# Mutating a minibinder against a Chryseobacterium DUF2442 protein

The surface this binder covers is a patch of beta strands and neighbouring loops, where acidic side chains lie beside aromatic and other hydrophobic ones. It belongs to the target, a DUF2442 domain-containing protein from Chryseobacterium. The binder is a helical miniprotein of 84 residues. All structures here are predicted, and every effect on binding is computed from them rather than measured.

Target sequence: MKSFDIKEIIGNKGKIVFDDLSTIDISLGIENNIDNLKEDLLQVELVNGNLLDVGWNPSFDIEGYFNVCVIKDYDWMGPFYLKKCNQWNDLNELIKEAIKFNLEK

Starting binder: MKKINAKILQMAVQKYAFKHGIGISEAIYIFIHKLKEYLGISDEYVDSLYKKFDSFDKEEKFEALVKLIEERGVDEEFLEKLEQ

Here is the predicted structure of the unmutated complex.
């Protein structure tokens, strides 16, 4: 996989509000993309009104992590769901898990 | 020091980000700029805040915004303008 197909992953489960993730060439790995890894990478308004929020923290830091969040009631400082990973393959699966978590709640 | 209704401000930040198709961190950054213009705060003060601001995560950025609003005393009219 050379890039995320965010539209395919999201499908009809939400509306993409902000997407800097789908333009990243993930075949280059984390180290060679570090200048693109910031705290705001993907924000999706899910069908139930919750927010899917994906970012890398600390921004531009090789020792950082992807944060995959589901935000309820605009409480983006207190996520309803939060999981972390530091690999591209893990991120893909974690986004799918977050959407599934949101639908089952 | 009185607490501002941070929940209303959190909501305003996310609504602004959605309306304009930008990230939440960028929306907070824009709110600080709007506050600067509303209060007539110098560019030097804002530059000082923003230089340190680049190292903040969005929670730290939001707390800085709340603190600035509480110190300078803005009203709900300003908050309504932020959402537009």
């Amino acid at each position: 996989m050379k890039s995320f197909d965010i539209k395919e992953i999201i499908g009809n489960k939400g509306k993409i509000v902000f997407d800097d993730l789908s333009t990243i060439d993930i075949s280059l790995g984390i180290e060679n993309n570090i200048d693109n890894l910031k705290e705001d990478l993907l924000q999706v308004e899910l069908v139930n009104g919750n927010l899917l929020d994906v970012g890398w923290n600390p921004s531009f830091d090789i020792e950082g992590y992807f944060n995959v969040c589901v935000i309820k009631d605009y409480d983006w400082m207190g996520p309803f769901y939060l999981k972390k990973c530091n690999q591209w393959n893990d991120l893909n699966e974690l986004i799918k898990e977050a959407i599934k978590f949101n639908l089952e709640k | 020091m009185k607490k501002i209704n941070a929940k209303i401000l959190q909501m305003a930040v996310q609504k602004y980000a959605f309306k304009h198709g930008i990230g939440i961190s960028e929306a907070i950054y824009i709110f600080i700029h709007k506050l600067k213009e509303y209060l007539g705060i110098s560019d030097e003060y804002v530059d000082s805040l923003y230089k340190k601001f680049d190292s903040f995560d969005k929670e730290e950025k939001f707390e800085a915004l709340v603190k600035l609003i509480e110190e300078r005393g803005v009203d709900e009219e300003f908050l309504e303008k932020l959402e537009q």

At the start, the binder's helix 1 lies along target Y74, W76 and M77 and reaches the strand residues V17, E45 and L51. Helices 2 and 4 meet target W76 and the acidic pair E39 and D40. Each step mutates the running best, initially this starting binder, and is compared with it.

## Step 1: I22V

Q: What does I22V do in the binder loop after helix 1?

A: The modelled chance of binding is unchanged. Both side chains only graze target F18 and Q43, so the missing methyl group probably had little to do. The starting binder stays.

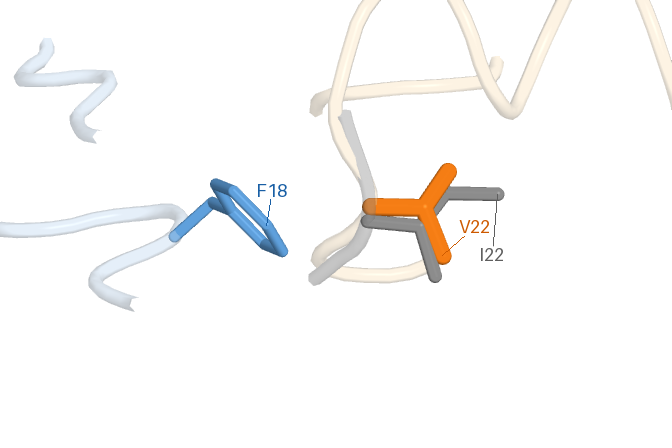
I22V beside target F18, with the old side chain gray, the new one orange and the target blue. The close-ups each come from a single predicted structure, whose polar contacts are dashed; only those that persist from model to model count as bonds in the text.

## Step 2: K58V/K61Y

Q: What if K58V/K61Y replaces two lysines in helix 4?

A: The model finds this binder less likely to bind, and it is dropped. Binder K58 forms salt bridges with target D40 and D53 and packs against E39 and W76, while binder K61 pairs with E39. Valine hardly reaches E39, and tyrosine finds no lasting partner. Losing positive charge at an acidic patch is a plausible cause, though neither mutation is isolated.

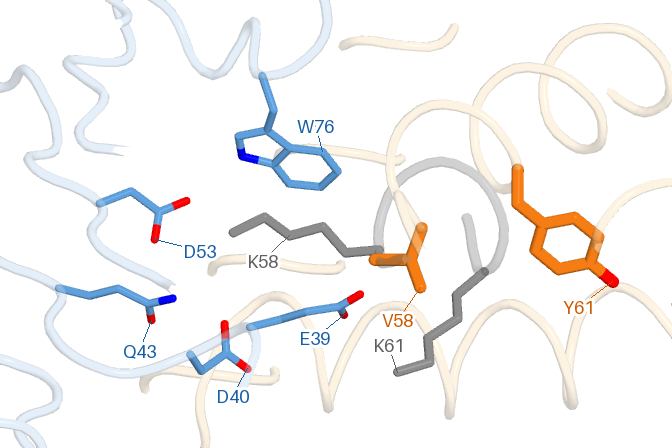
K58V/K61Y with target E39, D40, D53 and W76.

## Step 3: I24V/K58D

Q: How does I24V/K58D, in helices 2 and 4, fare?

A: Binding becomes far less likely, by the model, and the pair is discarded. No reliable placement emerges, so the new contacts are unknown. Valine shortens a side chain that rested on target Q43 and W76, and aspartate may be repelled by the acids that held K58.

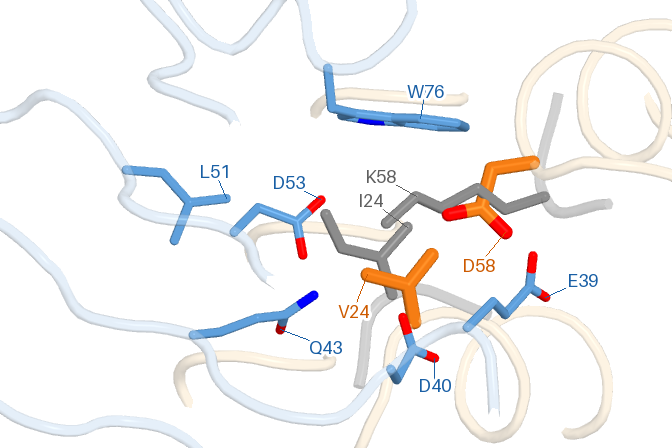
I24V/K58D laid onto the earlier design's pose, with target E39, D40, Q43, D53 and W76.

## Step 4: K61R

Q: Does K61R in helix 4 change the prediction?

A: By the model, binding is about as likely as before. Arginine keeps lysine's salt bridge to target E39, suggesting that either positive side chain serves. K61 stays.

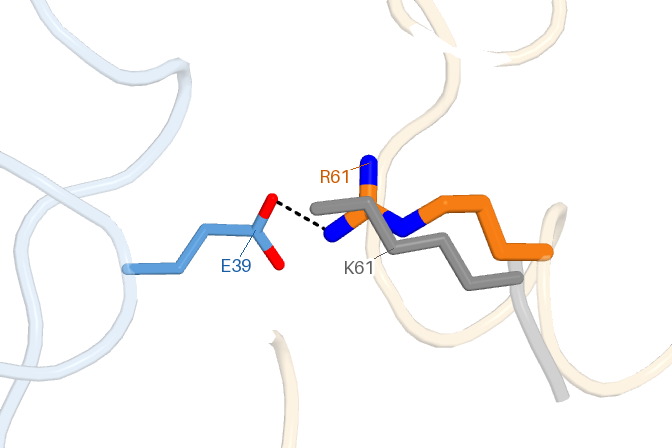
K61R with target E39.

## Step 5: M11K/F18I

Q: What comes of M11K/F18I in helix 1?

A: This binder is far more likely to bind, by the model, and becomes the running best. Binder K11 lies against target Y74 as methionine did. Binder I18 keeps phenylalanine's packing on target V17 and E45 but leaves L51. Nearby, binder Q10 gives up its hydrogen bond to target D75 and now bonds to the backbone of W76 and M77.

A smaller residue at 18 may let the helix settle differently, and lysine may suit the acidic surface. The gain cannot be assigned to either alone.

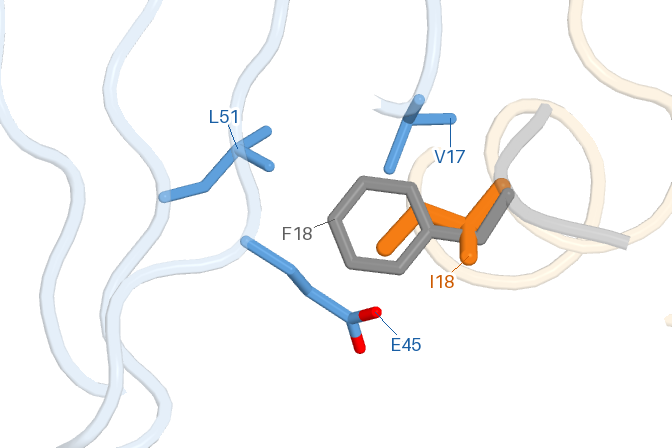
F18I with target V17, E45 and L51.

## Step 6: I18V/E59A

Q: What happens when I18V/E59A trims helices 1 and 4?

A: The model sees no real difference in the likelihood of binding. Binder V18 holds target V17 but loses E45, and A59 only brushes target M77, where glutamate packed. The lost contacts seem dispensable, and the running best stands.

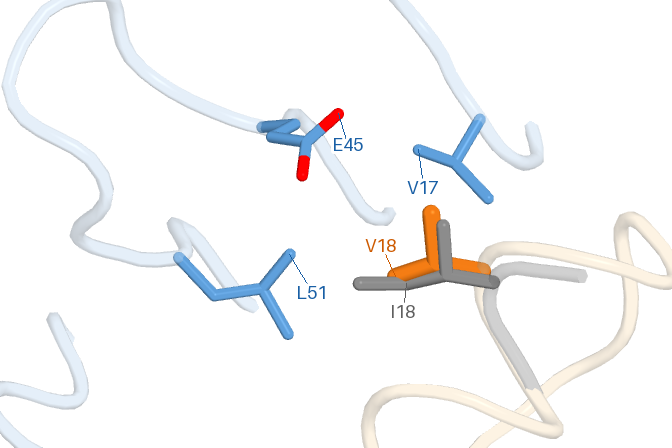
I18V with target V17, E45 and L51.

## Step 7: I22S

Q: How does the polar loop mutation I22S compare?

A: It leaves the predicted odds of binding level and is not kept. Serine, like isoleucine and valine, merely skims target F18 and Q43, so this position appears peripheral.

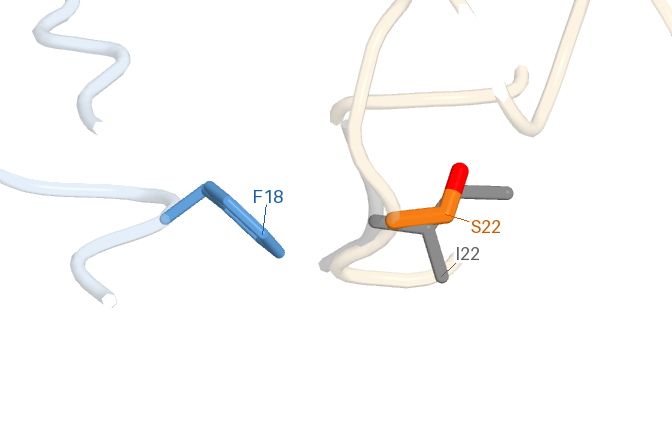
I22S beside target F18.

## Step 8: S25A/K61M

Q: Where does S25A/K61M, in helices 2 and 4, leave the design?

A: It is less likely to bind, by the model, and is set aside. Alanine keeps the backbone hydrogen bond to target D40 but lacks the hydroxyl that bonded to E39. Methionine cannot replace lysine's salt bridge to that same glutamate. Target E39 thus seems to need polar partners, though the two losses cannot be weighed separately.

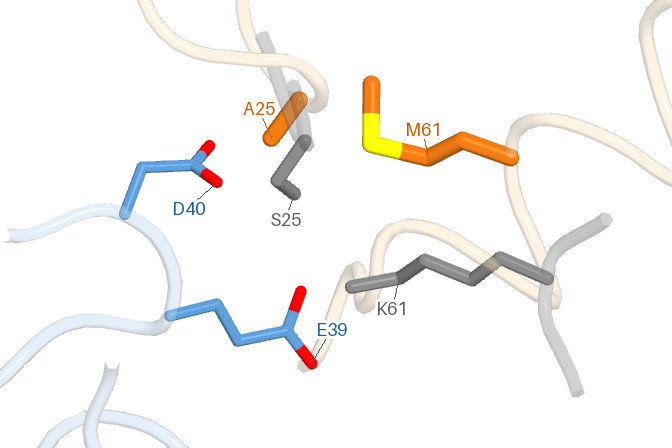
S25A/K61M with target E39 and D40.

## Step 9: E59S/E63K

Q: What does E59S/E63K do in helix 4?

A: Binding is neither more nor less likely in the model. Both glutamates rest on target M77; serine still does, while lysine makes only glancing contact. Their negative charges appear unnecessary, but the running best is unchanged.

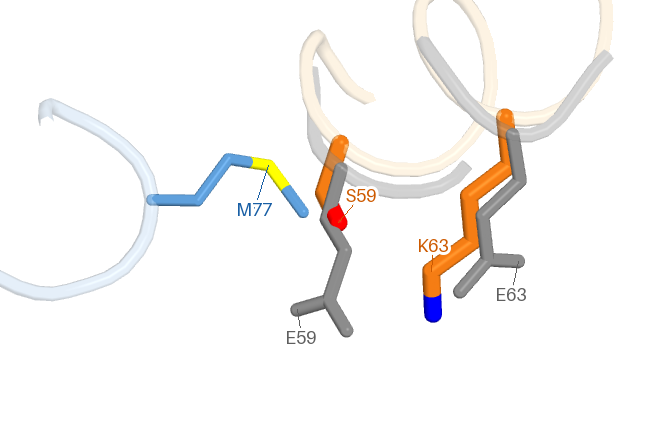
E59S/E63K with target M77, the old binder laid onto the new pose.

## Step 10: D54N

Q: And D54N, which removes a charge from helix 3?

A: The computed prospect of binding holds steady. Either residue scarcely meets target P58, which probably puts this position at the fringe. D54 stays.

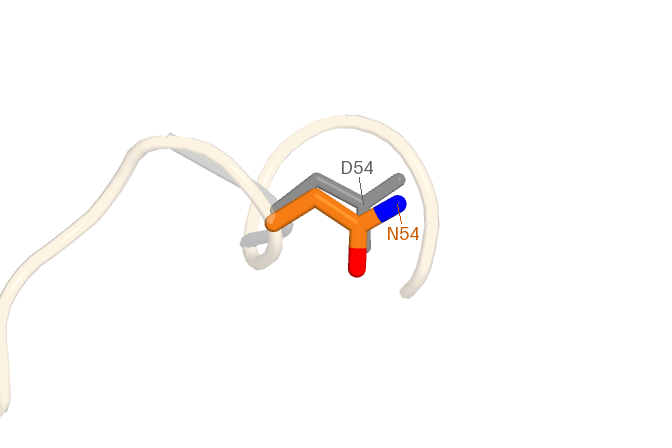
D54N, with no target residue close enough to be drawn.

## Step 11: K7L/I18T

Q: How does helix 1 respond to K7L/I18T?

A: The variant is about equally likely to bind, by the model, and is not adopted. Binder L7 packs on target D75, whereas lysine only grazed D73. Binder T18 retains target V17 and loses E45, as valine did. A compact, branched side chain seems sufficient at 18.

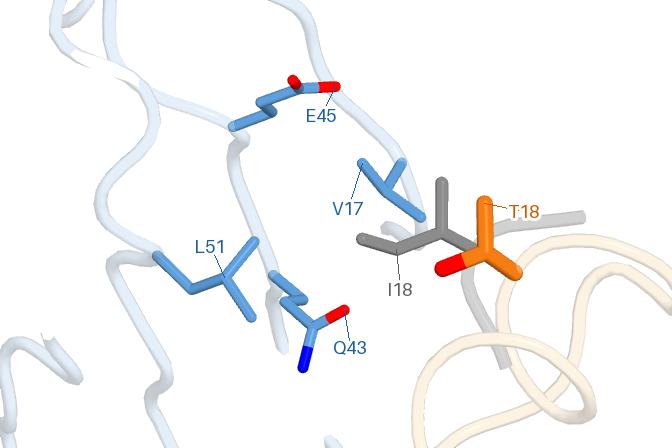
I18T with target V17, Q43, E45 and L51.

## Step 12: G23R/S25D

Q: What follows from G23R/S25D, where the loop enters helix 2?

A: The model rates binding less likely, so neither is kept. Unlike glycine, binder R23 packs on target F18 and D40 and forms a salt bridge with D20, but it also approaches the positive K38. Binder D25 loses serine's hydrogen bond to target E39 and puts negative charge beside E39 and D40. Repulsion at either position could outweigh the new contacts.

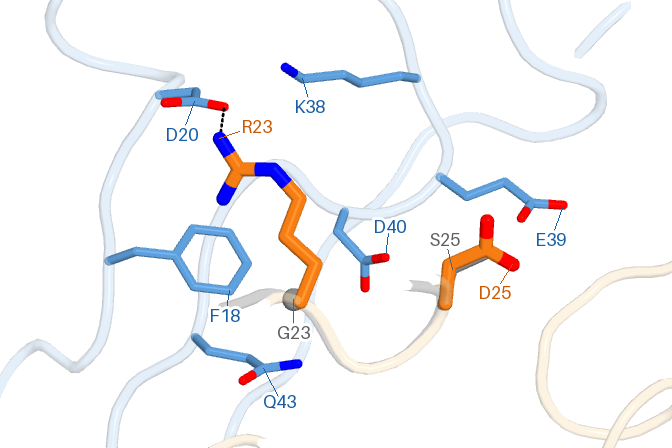
G23R/S25D with target F18, D20, K38, E39 and D40.

## Step 13: F56Y/F62D

Q: What is the effect of F56Y/F62D, in helix 4 and the loop before it?

A: The chance of binding falls, by the model, and the pair is dropped. Position 56 stays marginal to target E39 and N57. Binder F62 covers target W76 and M77, whereas aspartate reaches only W76, and binder Q10 loses its bonds to their backbone. A charge against these hydrophobic side chains is the likelier cause, although it is not tested alone.

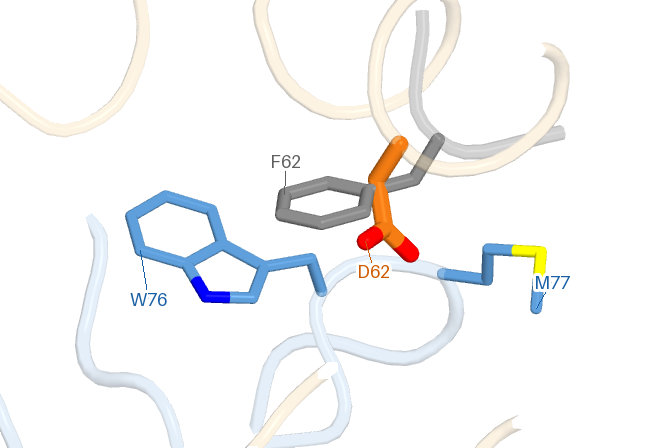
F62D with target W76 and M77.

## Step 14: I24F

Q: What does I24F do in helix 2?

A: The binder becomes far less likely to bind in the model, and I24 stays. Phenylalanine still packs on target W76, but the position's backbone hydrogen bonds to target D40 and Q43 disappear. Helix 1 also loses some packing. The rigid ring may keep the binder from seating closely.

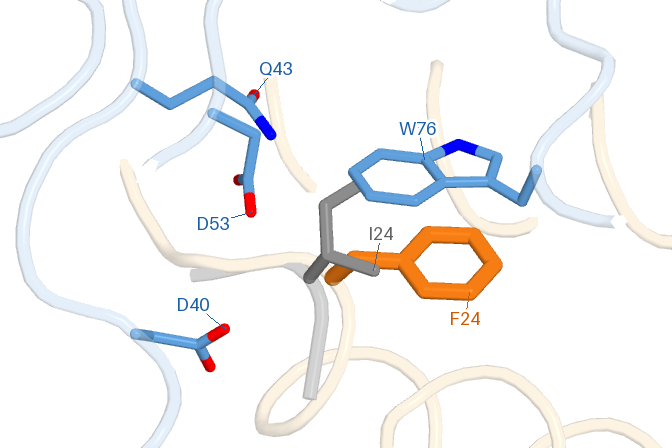
I24F with target D40, Q43, D53 and W76.

## Step 15: I24R/K61R

Q: How do the two arginines of I24R/K61R fare?

A: By the model, they make binding less likely, and they are discarded. Binder R24 keeps target W76 and the backbone bond to D40, but not the one to Q43. Binder R61 still pairs with target E39. Because K61R alone was neutral on the starting binder, suspicion falls on I24R, whose flexible chain may fit less badly than a ring.

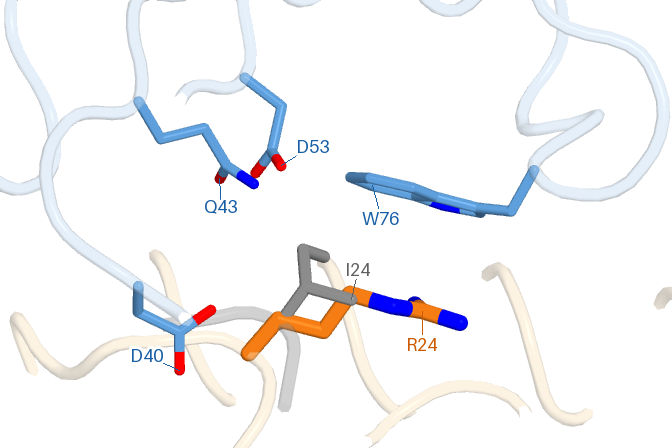
I24R with target D40, Q43, D53 and W76.

## Step 16: G21S

Q: What about G21S in the loop after helix 1?

A: The model gives much the same likelihood of binding. Serine, like glycine, sits at the edge of target V17 and F18 and adds no evident interaction. G21 stays.

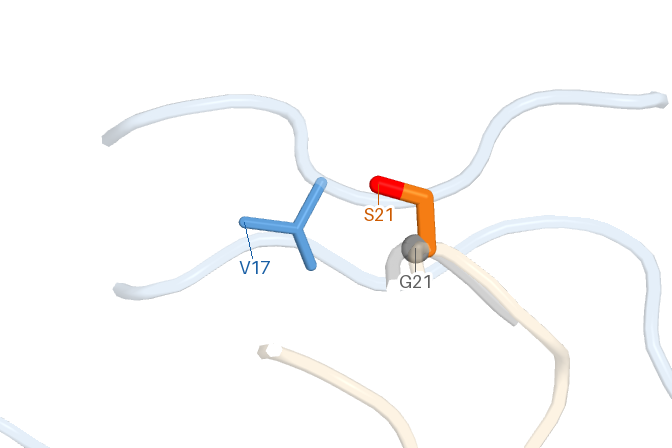
G21S beside target V17.

## Step 17: Q14L

Q: How does Q14L in helix 1 turn out?

A: Leucine makes the design less likely to bind, by the model, and is not kept. Binder Q14 packs on target L51 and Y74 and hydrogen-bonds to W76. Leucine packs on all of these but cannot make the bond, suggesting that hydrophobic contact is a poor substitute here.

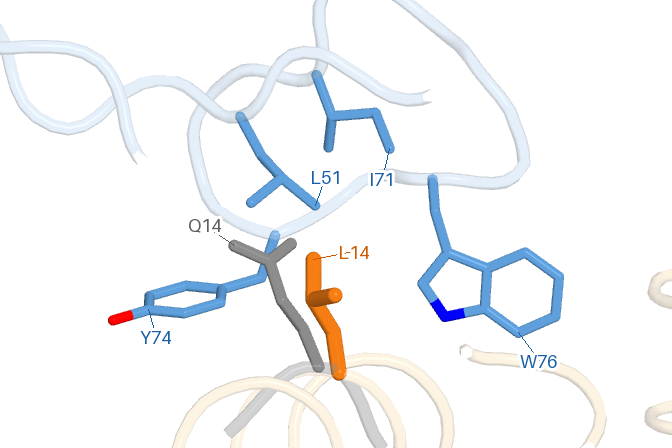
Q14L with target L51, I71, Y74 and W76.

## Step 18: Q14S

Q: And Q14S at the same position?

A: With serine the design is more likely to bind, by the model, and it becomes the running best. Binder S14 keeps the hydrogen bond to target W76 and the packing on Y74. It leaves target L51, which binder I18 now touches. Read alongside leucine, this suggests that the site favors a hydrogen bond delivered with little bulk.

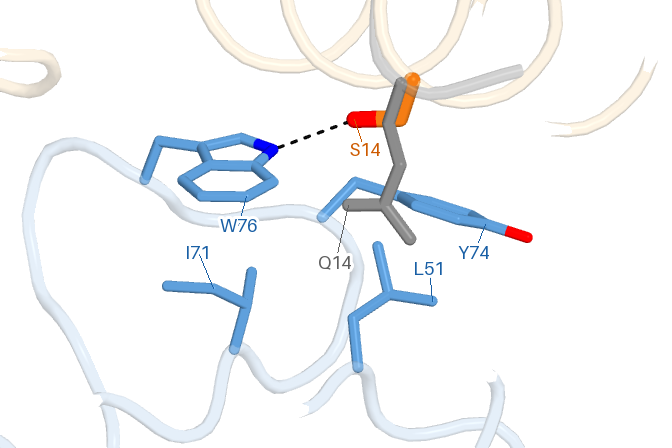
Q14S with target L51, I71, Y74 and W76.

## Step 19: K15L

Q: What does K15L do in helix 1?

A: Predicted binding is about as likely either way. Leucine rests on target Y74 as lysine does, so the hydrocarbon portion probably matters more than the charge. K15 stays.

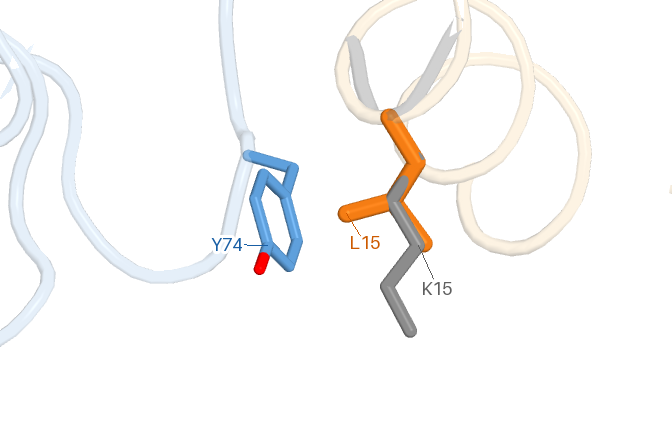
K15L with target Y74.

## The final design

The best design overall carries M11K/Q14S/F18I. By the model, it is far more likely to bind than the starting binder, and its interface is predicted with confidence.

Final binder: MKKINAKILQKAVSKYAIKHGIGISEAIYIFIHKLKEYLGISDEYVDSLYKKFDSFDKEEKFEALVKLIEERGVDEEFLEKLEQ

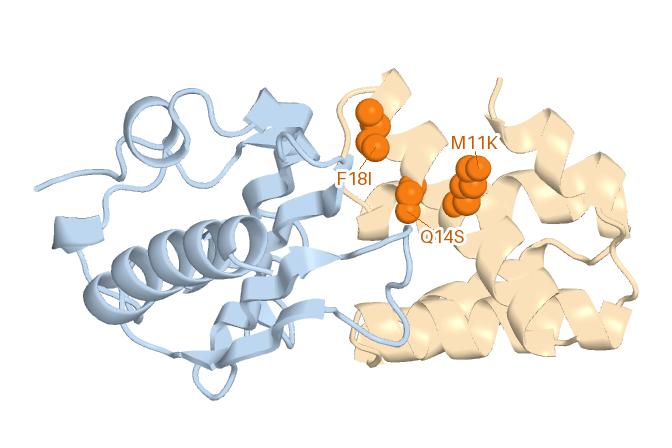
The final complex, with the target pale blue, the binder pale orange and side chains that differ from the start as orange spheres.

## What this target wants

Around target W76 and M77, the predictions favor closely fitted packing alongside hydrogen bonds. Binder I24 and F62 supply the packing, Q10 bonds to the target backbone, and a small polar S14 bonds to W76. Binder K11 and K15 rest on target Y74, while a compact branched residue at 18 covers target V17.

At target E39, D40 and D53, the predictions favor positive and polar partners: lysine at binder position 58, lysine or arginine at 61, and serine at 25. This evidence comes mostly from paired mutations. Binder positions 21, 22, 54, 59 and 63 tolerate the changes tried.

The predictions argue against phenylalanine or arginine at 24, leucine at 14, acids at 25, 58 or 62, and stripping away the partners of target E39.